The target is a transposase, with this sequence: MRMFIDLPAVYLHRDPIDFRVGIDGLAARVEQEMALSPLTGALFIFTNRRRDRVKILYWDQTGFALWVKRLEAARFAWPRKVSEAVLTLSEDQLQWLLAGYDITLMKPHPSLVYQRVS

The starting nanobody, numbered sequentially rather than by an antibody scheme, was: QVQLQESGGGLVQAGGSLTLSCAVSGLTLSRYDVGWFRQAPGKEREFVAAITRSEGRTYYTDSVKGRFTISRDNAKNTVFLQMNSLKPEDTAVYYCAAGYGININGQVSERFFNYWGQGTQVTVSS

This is the structural model for those sequences.
Amino acid sequence: MRMFIDLPAVYLHRDPIDFRVGIDGLAARVEQEMALSPLTGALFIFTNRRRDRVKILYWDQTGFALWVKRLEAARFAWPRKVSEAVLTLSEDQLQWLLAGYDITLMKPHPSLVYQRVS
Amino acid sequence: QVQLQESGGGLVQAGGSLTLSCAVSGLTLSRYDVGWFRQAPGKEREFVAAITRSEGRTYYTDSVKGRFTISRDNAKNTVFLQMNSLKPEDTAVYYCAAGYGININGQVSERFFNYWGQGTQVTVSS
């Protein structure tokens, strides 16, 4: 996913889904289960039950694009044990997830600007 | 249709207090992070306060910490901002917003707040 200079908003669907659905089925999940519009240009990330595939759906001004990666000998470390059904990812977190890291175990140094606010 | 409606704004003297309310319809508020943002004339909109969807953790910008308190009442589908010790620099239009605006690391990002109210004016006179 190094094709974007400024990464759009990234949303992750926590629960695995059945990848037999096509683009329309993924867009429906964005609307129904994530309560978001799939037409904003944001990236919407899904995995299958085996967690050996990732699909990323996004709107490209003229149509839906679907990016797919299949791991041939491993599974993604998907963040299934969090309480939130929808996660937002930073650019670094997306890169880490796609490289196989468990992003729920990765704790960057606290941001003093936001930490001092609360 | 989703509606966020702010109320409780107005004119108040410096040192005074106001409580802003945001009534939400068309979505279940407990599923979303909620935040307050403000925009003073001629300035960009800025983050004020936010409360998370799952744990109720709160975040504040430095200039309001200790003076403002965000809270929510999920049974009434309403979020509040208690503003104490108001200063003239708090003068702005205040916006309520809901979405997935707080990531798992506690970072608040305006771009992830998906639903916005129309704003309520707060004016603090000296």
């Amino acid at each position: 996913m190094r094709m974007f200079i400024d990464l759009p908003a990234v949303y992750l669907h926590r629960d695995p889904i059945d990848f037999r659905v096509g683009i329309d089925g993924l867009a429906a999940r964005v609307e129904q289960e994530m309560a978001l519009s799939p037409l904003t240009g944001a990236l919407f990330i899904f995995t299958n039950r085996r967690r050996d595939r990732v699909k990323i759906l996004y709107w490209d001004q003229t149509g839906f694009a679907l990016w797919v990666k299949r791991l041939e000998a491993a599974r993604f470390a998907w963040p299934r044990k969090v309480s939130e059904a929808v996660l937002t990812l930073s650019e670094d977190q997306l890169q880490w997830l796609l490289a196989g890291y468990d992003i729920t175990l990765m704790k960057p140094h606290p941001s003093l600007v936001y930490q001092r606010v609360s | 249709q989703v509606q966020l409606q702010e109320s409780g704004g107005g004119l108040v003297q410096a040192g005074g207090s106001l409580t802003l309310s945001c009534a939400v319809s068309g979505l279940t508020l407990s599923r979303y992070d909620v935040g307050w943002f403000r925009q003073a004339p001629g300035k960009e909109r800025e983050f004020v306060a936010a409360i998370t969807r799952s744990e109720g953790r709160t975040y504040y910008t430095d200039s309001v910490k200790g003076r403002f308190t965000i809270s929510r009442d999920n049974a009434k589908n309403t979020v509040f901002l208690q503003m104490n010790s108001l200063k003239p620099e708090d003068t702005a239009v205040y916006y309520c917003a809901a979405g997935y605006g707080i990531n798992i690391n506690g970072q608040v990002s305006e771009r992830f707040f998906n639903y916005w109210g129309q704003g309520t004016q707060v004016t603090v006179s000296s």

All structures and effects on binding described here were computed with a model, and none was measured.

The first candidate carried serine in place of Thr28 in CDR1 and tyrosine in place of Phe113 in CDR3, and the pair was predicted to be neutral. Neither position made a lasting contact with the target before or after these conservative changes. Elsewhere, binder Arg31 gained a hydrogen bond to the backbone of target Gln32, without evident benefit. The starting design remained the reference, the best design so far, from which each candidate was made and against which it was judged.

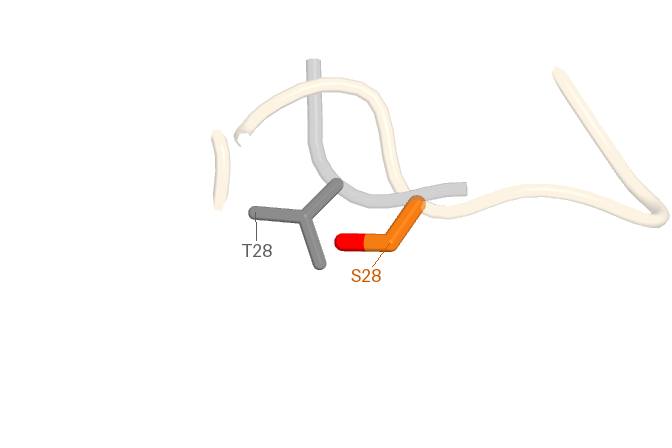
Serine in place of Thr28, with the old side chain in gray and the new in orange; target residues, blue in close-ups, are too distant to appear here. The close-ups each come from a single predicted structure, whose polar contacts are dashed; the text goes by what most predictions agree on, which may be fewer bonds.

Phenylalanine in place of Tyr100 and serine in place of Asn105, both in CDR3, were predicted to be strongly deleterious. Tyr100 had rested against target Tyr11, Leu36 and Val86 and hydrogen-bonded to the backbone of target Met34, whereas Asn105 had only grazed the target. The candidate could not be placed on the target with confidence. Phenylalanine keeps the ring but lacks the hydroxyl, so a lost hydrogen bond is a plausible cause, although the two changes were not separated.

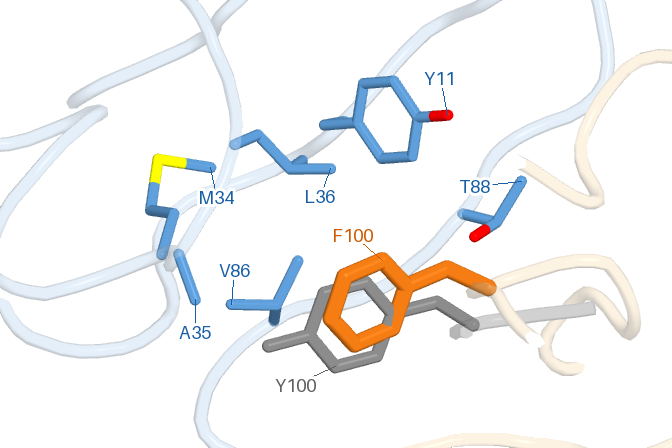
Phenylalanine in place of Tyr100, among target Tyr11, Met34, Leu36 and Val86.

With threonine in place of Asn103 and proline in place of Ser109, both in CDR3, the nanobody was predicted to bind far worse. Asn103 had just brushed target Thr88 and Ser109 had no stable partner, so the old contacts do not explain why no reliable binding mode emerged. Proline and the branched threonine both restrict the backbone and may have disturbed the shape of the loop.

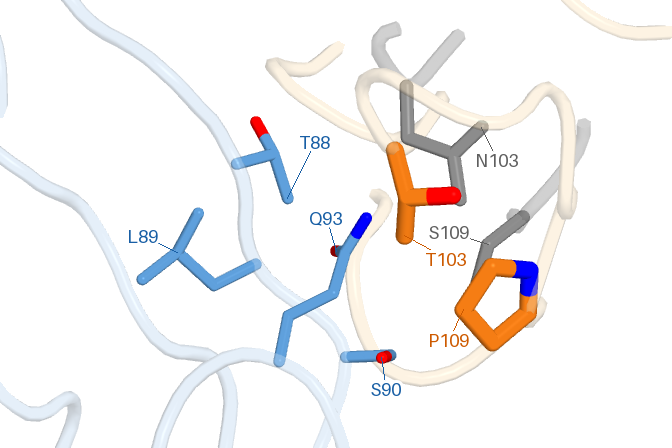
Threonine in place of Asn103 and proline in place of Ser109, with target Thr88, Leu89, Ser90 and Gln93.

Tyrosine in place of Arg111 in CDR3 was predicted to be tolerated, with no gain. Arginine had hydrogen-bonded to the backbone of target Leu7, and tyrosine instead lay against target Ala9 and bonded to its backbone. Binder Arg31 gained a hydrogen bond to the backbone of target Gln32, while binder Tyr115 lost its bond to target Ala35. These exchanges apparently balanced out, and the change was not kept.

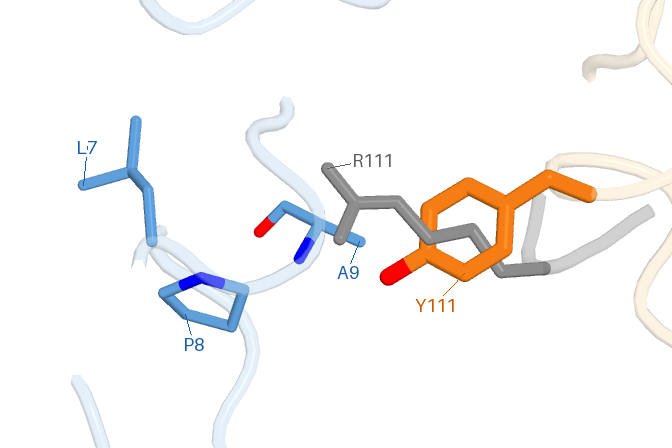
Tyrosine in place of Arg111, beside target Leu7, Pro8 and Ala9.

A candidate with arginine in place of Asn105 and proline in place of Tyr115, both in CDR3, was expected to be a much weaker binder. In the reference, Asn105 had skimmed target Gln93, Met106 and Pro108, and Tyr115 had hydrogen-bonded to the backbone of target Ala35. The model found no convincing complex for the candidate. Proline may have removed that bond and distorted the base of the loop, but the bulky, charged arginine could also have contributed.

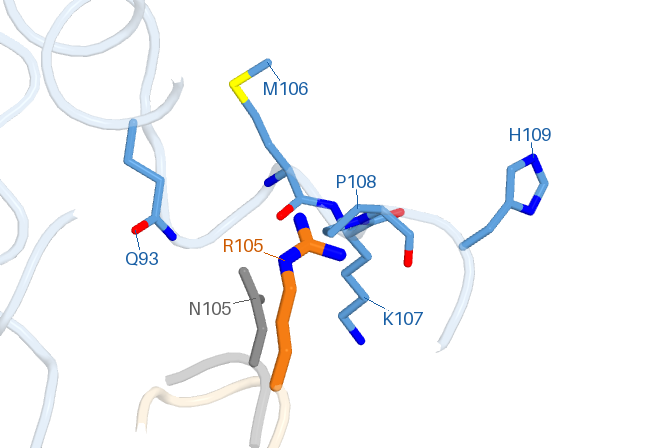
Arginine in place of Asn105, overlaid on the reference pose near target Gln93, Met106 and Pro108.

Leucine in place of Ile104 and threonine in place of Asn114, both in CDR3, were predicted to be beneficial. Isoleucine had leaned on target Thr104, whereas leucine, which branches farther from the backbone, reached the hydrophobic target residues Val82 and Leu87. Asn114 had hydrogen-bonded to target Tyr11 and packed against target Leu36, and threonine touched both only lightly. A better hydrophobic fit for leucine is an appealing explanation, though neither change was tested alone. Both were carried forward in the new reference.

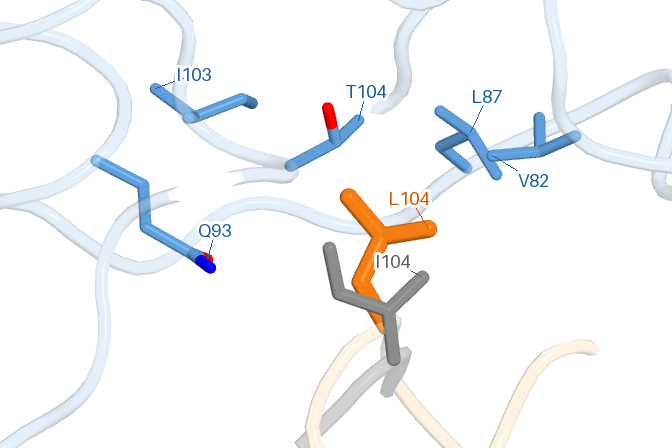
Leucine in place of Ile104, with target Val82, Leu87 and Thr104.

Next came lysine in place of Arg53 in CDR2 and proline in place of Leu104 in CDR3, a combination predicted to be severely damaging. Arg53 had lain along target Glu84 and hydrogen-bonded to the backbone of target Val86, and Leu104 had covered target Val82 and Leu87. No dependable pose remained. Lysine keeps the charge of arginine but lacks its flat, hydrogen-bonding guanidinium group, and proline lacks the reach of leucine, so either could have been responsible.

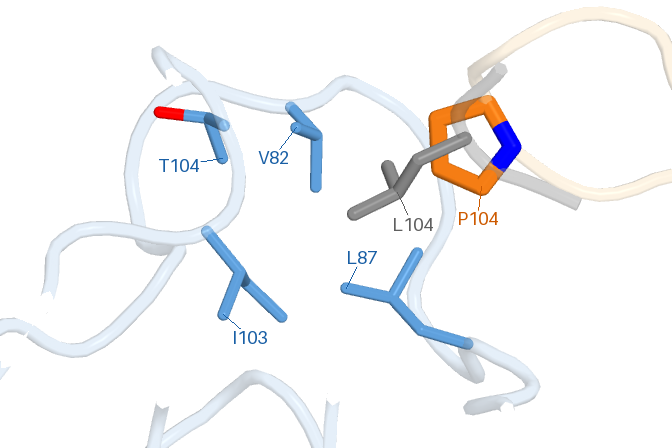
Proline in place of Leu104, superimposed on the reference pose beside target Val82 and Leu87.

Arginine in place of Glu55 in CDR2 was predicted to be neutral. Both side chains made only glancing contact with target Ser83. When even a charge reversal makes so little difference, the position probably lies at the solvent-exposed rim of the interface. The reference kept its glutamate.

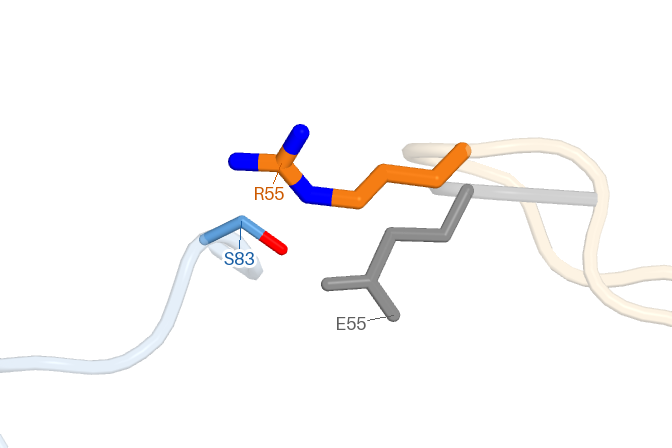
Arginine in place of Glu55, next to target Ser83.

The candidate bearing glutamine in place of Tyr32 in CDR1 and threonine in place of Tyr100 in CDR3 was predicted to bind much worse. In the reference, Tyr32 had packed against target Ala35 and hydrogen-bonded to its backbone. Tyr100 had done the same with target Met34 while also contacting target Tyr11, Leu36 and Val86. The model could not settle on a placement for the candidate. The smaller side chains probably could not supply both packing and hydrogen bonding, though the share of each is unknown.

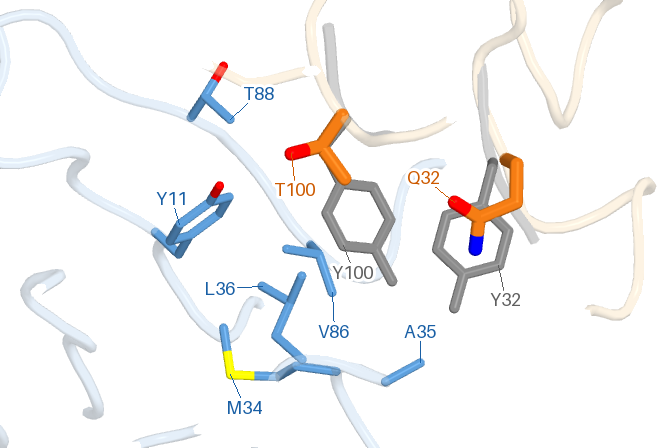
Threonine in place of Tyr100 and glutamine in place of Tyr32, laid onto the reference pose with target Tyr11, Met34, Ala35 and Leu36.

Tyrosine in place of Asn105 together with glycine in place of Phe112, both in CDR3, was predicted to be neutral overall. Where asparagine had hardly touched the target, tyrosine packed against target Gln93, Met106, Lys107 and Pro108 and hydrogen-bonded to the backbones of target Ile103 and Met106. Glycine gave up the packing of phenylalanine against target Ala9, Tyr11 and Thr88, although its backbone bonded to Tyr11. Among other adjustments, binder Arg53 gained a salt bridge to target Glu84, and binder Leu104 left target Val82. A gain at one site may have offset a loss at the other, and neither change was kept.

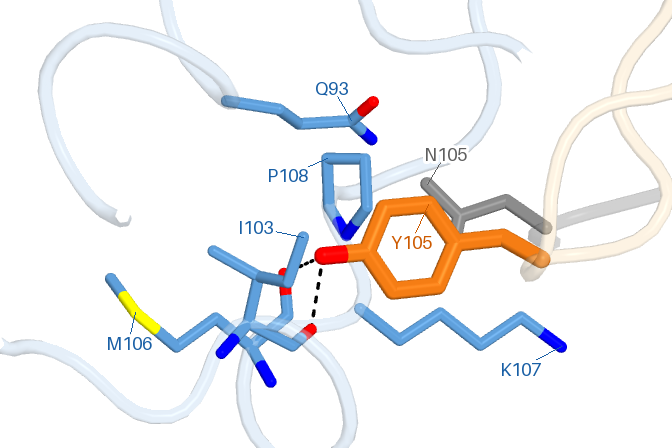
Tyrosine in place of Asn105, with target Gln93, Ile103, Met106, Lys107 and Pro108.

Tryptophan in place of Phe112, on its own, was predicted to be highly advantageous. Like phenylalanine, it packed against target Ala9 and Thr88, but it also reached target Ser90, and it held target Tyr11 through a hydrogen bond from its own backbone instead of by packing. The pose shifted, so that binder Arg53 formed a salt bridge with target Glu84, and target Thr88 gained a hydrogen bond from the backbone of binder Tyr100 and packing from binder Asn103. Binder Leu104 lost touch with target Val82.

Several of these polar contacts had also appeared in the glycine candidate, so tryptophan may have helped by allowing them while still covering the target with an aromatic ring. This candidate became the reference.

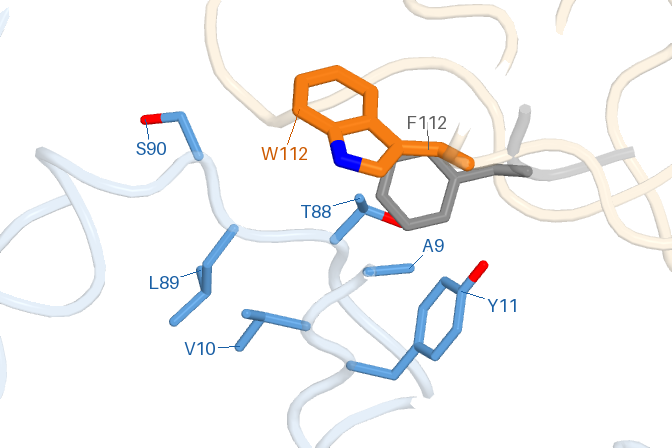
Tryptophan in place of Phe112, among target Ala9, Tyr11, Thr88 and Ser90.

Asparagine in place of Arg53 and lysine in place of Thr58, both in CDR2, gave what was expected to be a far weaker binder. Arg53 had provided packing and a salt bridge at target Glu84 and a hydrogen bond to the backbone of target Val86, whereas Thr58 had no persistent contact. The candidate had no trustworthy pose. Asparagine is short and uncharged, which makes the loss of arginine the likelier cause, though this was not isolated.

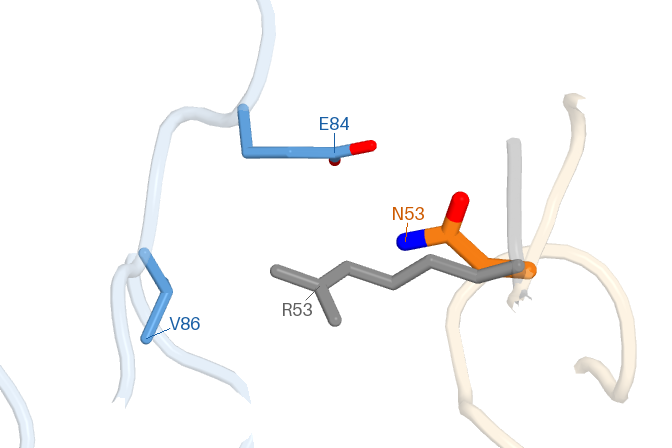
Asparagine in place of Arg53, overlaid on the reference pose beside target Glu84 and Val86.

With aspartate in place of Ser54 in CDR2, the nanobody was predicted to bind worse. Serine had hydrogen-bonded to target Glu84, and aspartate instead brought a negative charge close to that carboxylate. The salt bridge from binder Arg53 to the same glutamate disappeared, as did a hydrogen bond from binder Asn103 to target Gln93. Repulsion between like charges probably unsettled contacts beyond the changed position, and serine was retained.

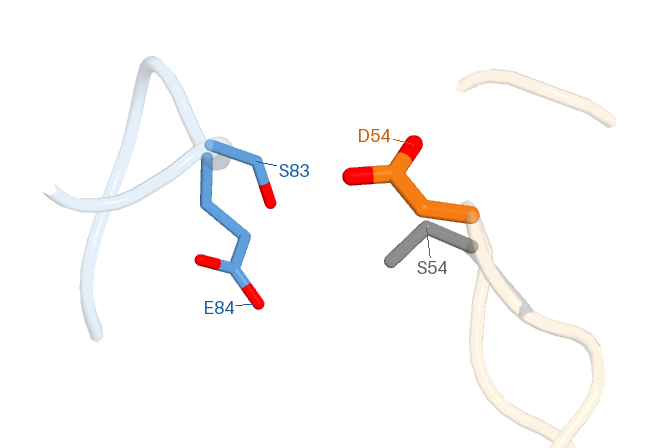
Aspartate in place of Ser54, near target Ser83 and Glu84.

Asparagine in place of Tyr32 in CDR1 and alanine in place of Gly106 in CDR3 were predicted to be markedly deleterious. The shorter asparagine kept neither the packing against target Ala35 nor the hydrogen bond to its backbone, and the nanobody moved on the target. Binder position 106 made no regular contact in either form. Losing the tyrosine offers a direct explanation, but alanine might also have hindered a loop conformation open to glycine.

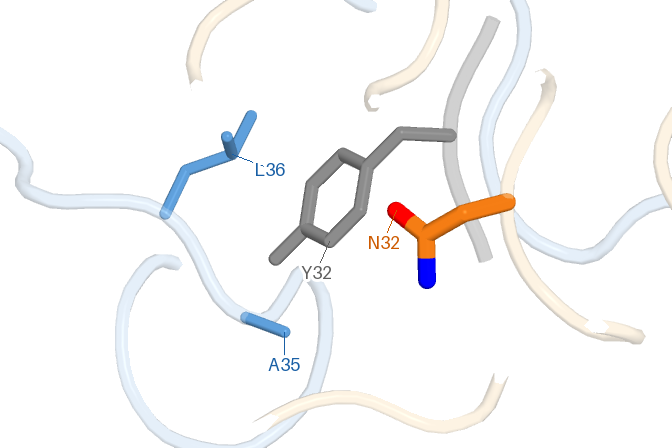
Asparagine in place of Tyr32, with target Ala35 and Leu36.

Leucine in place of Asn103 in CDR3 was predicted to be very damaging. In this reference, the asparagine sat against target Thr88 and hydrogen-bonded to target Gln93, and with leucine the model no longer found a credible complex. Leucine is similar in size but its side chain cannot form hydrogen bonds. Because this change came alone, it suggests that the amide mattered, whether for meeting the target or for shaping the loop.

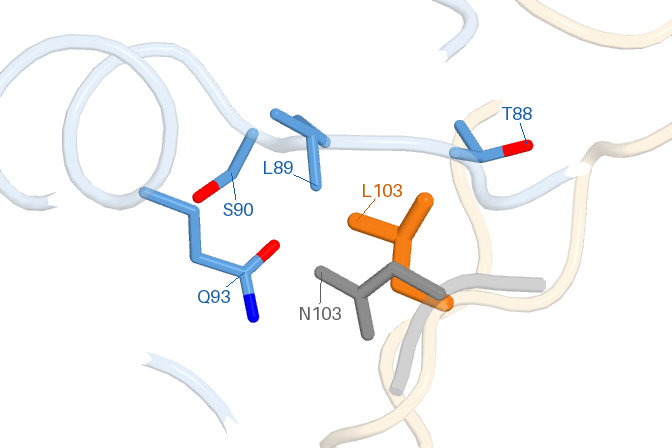
Leucine in place of Asn103, superimposed on the reference pose near target Thr88 and Gln93.

A candidate with tryptophan in place of both Thr58 in CDR2 and Tyr100 in CDR3 was predicted to bind far worse. Thr58 had not engaged the target steadily, whereas Tyr100 had nestled among target Tyr11, Met34, Leu36 and Val86, with hydrogen bonds to target Met34 and Thr88. The new placement was too uncertain to interpret. The larger indole may not have fitted where the phenol did, although an effect from binder position 58 cannot be excluded.

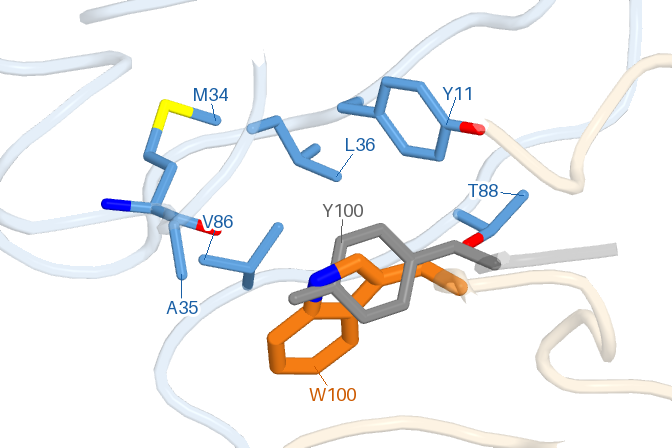
Tryptophan in place of Tyr100, among target Tyr11, Met34, Leu36, Val86 and Thr88.

Lysine in place of both Ser109 and Arg111 in CDR3 was predicted to be beneficial. In the reference, Arg111 had only loosely approached target Leu7, Ala9, Tyr11 and Glu91. Lys111 hydrogen-bonded to the backbone of target Leu7 and formed a salt bridge with target Glu91, perhaps because its compact charged tip fitted there more readily. Binder position 109 had no settled contact before or after, but its added charge may also have contributed. Both changes were kept.

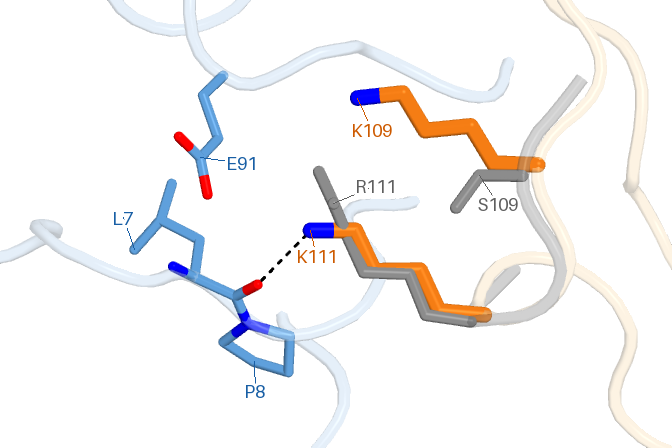
Lysine in place of Arg111 and of Ser109, with target Leu7, Pro8 and Glu91.

That candidate was the best overall, differing from the start by Leu104, Lys109, Lys111, Trp112 and Thr114, all in CDR3. It was predicted to bind far better than the starting nanobody, and its interface was modelled with confidence. Its sequence was: QVQLQESGGGLVQAGGSLTLSCAVSGLTLSRYDVGWFRQAPGKEREFVAAITRSEGRTYYTDSVKGRFTISRDNAKNTVFLQMNSLKPEDTAVYYCAAGYGINLNGQVKEKWFTYWGQGTQVTVSS

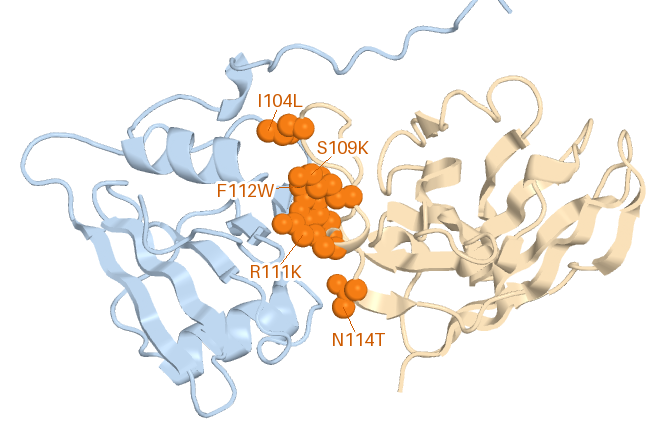
The whole final complex, with the target in pale blue, the binder in pale orange and the side chains that differ from the start as orange spheres.

For this target, the predictions favored an interface centered on CDR3 and anchored by aromatic residues. Binder Tyr100 combined packing among target Tyr11, Met34, Leu36 and Val86 with hydrogen bonding, and binder Tyr32 in CDR1 reached the backbone of target Ala35. Every candidate that replaced either tyrosine fared much worse, though always alongside another change. The clearest single gain came from tryptophan at binder position 112, spread over target Ala9, Thr88 and Ser90.

Around these rings, the predictions favored positive charges and hydrogen-bond donors facing the target's acids, with binder Arg53 and Ser54 at target Glu84 and probably binder Lys111 at target Glu91. They also favored the amide of binder Asn103 beside target Thr88 and Gln93. Binder Leu104 and Thr114, favored as a pair, supplied packing against target Leu87 and Leu36, respectively. The changes tried at binder positions 28, 55 and 113 made little difference. The predictions argued against a negative charge next to target Glu84, a hydrophobic replacement for binder Asn103, and, less certainly because other changes came with them, any substitute for binder Arg53 or a new proline in CDR3.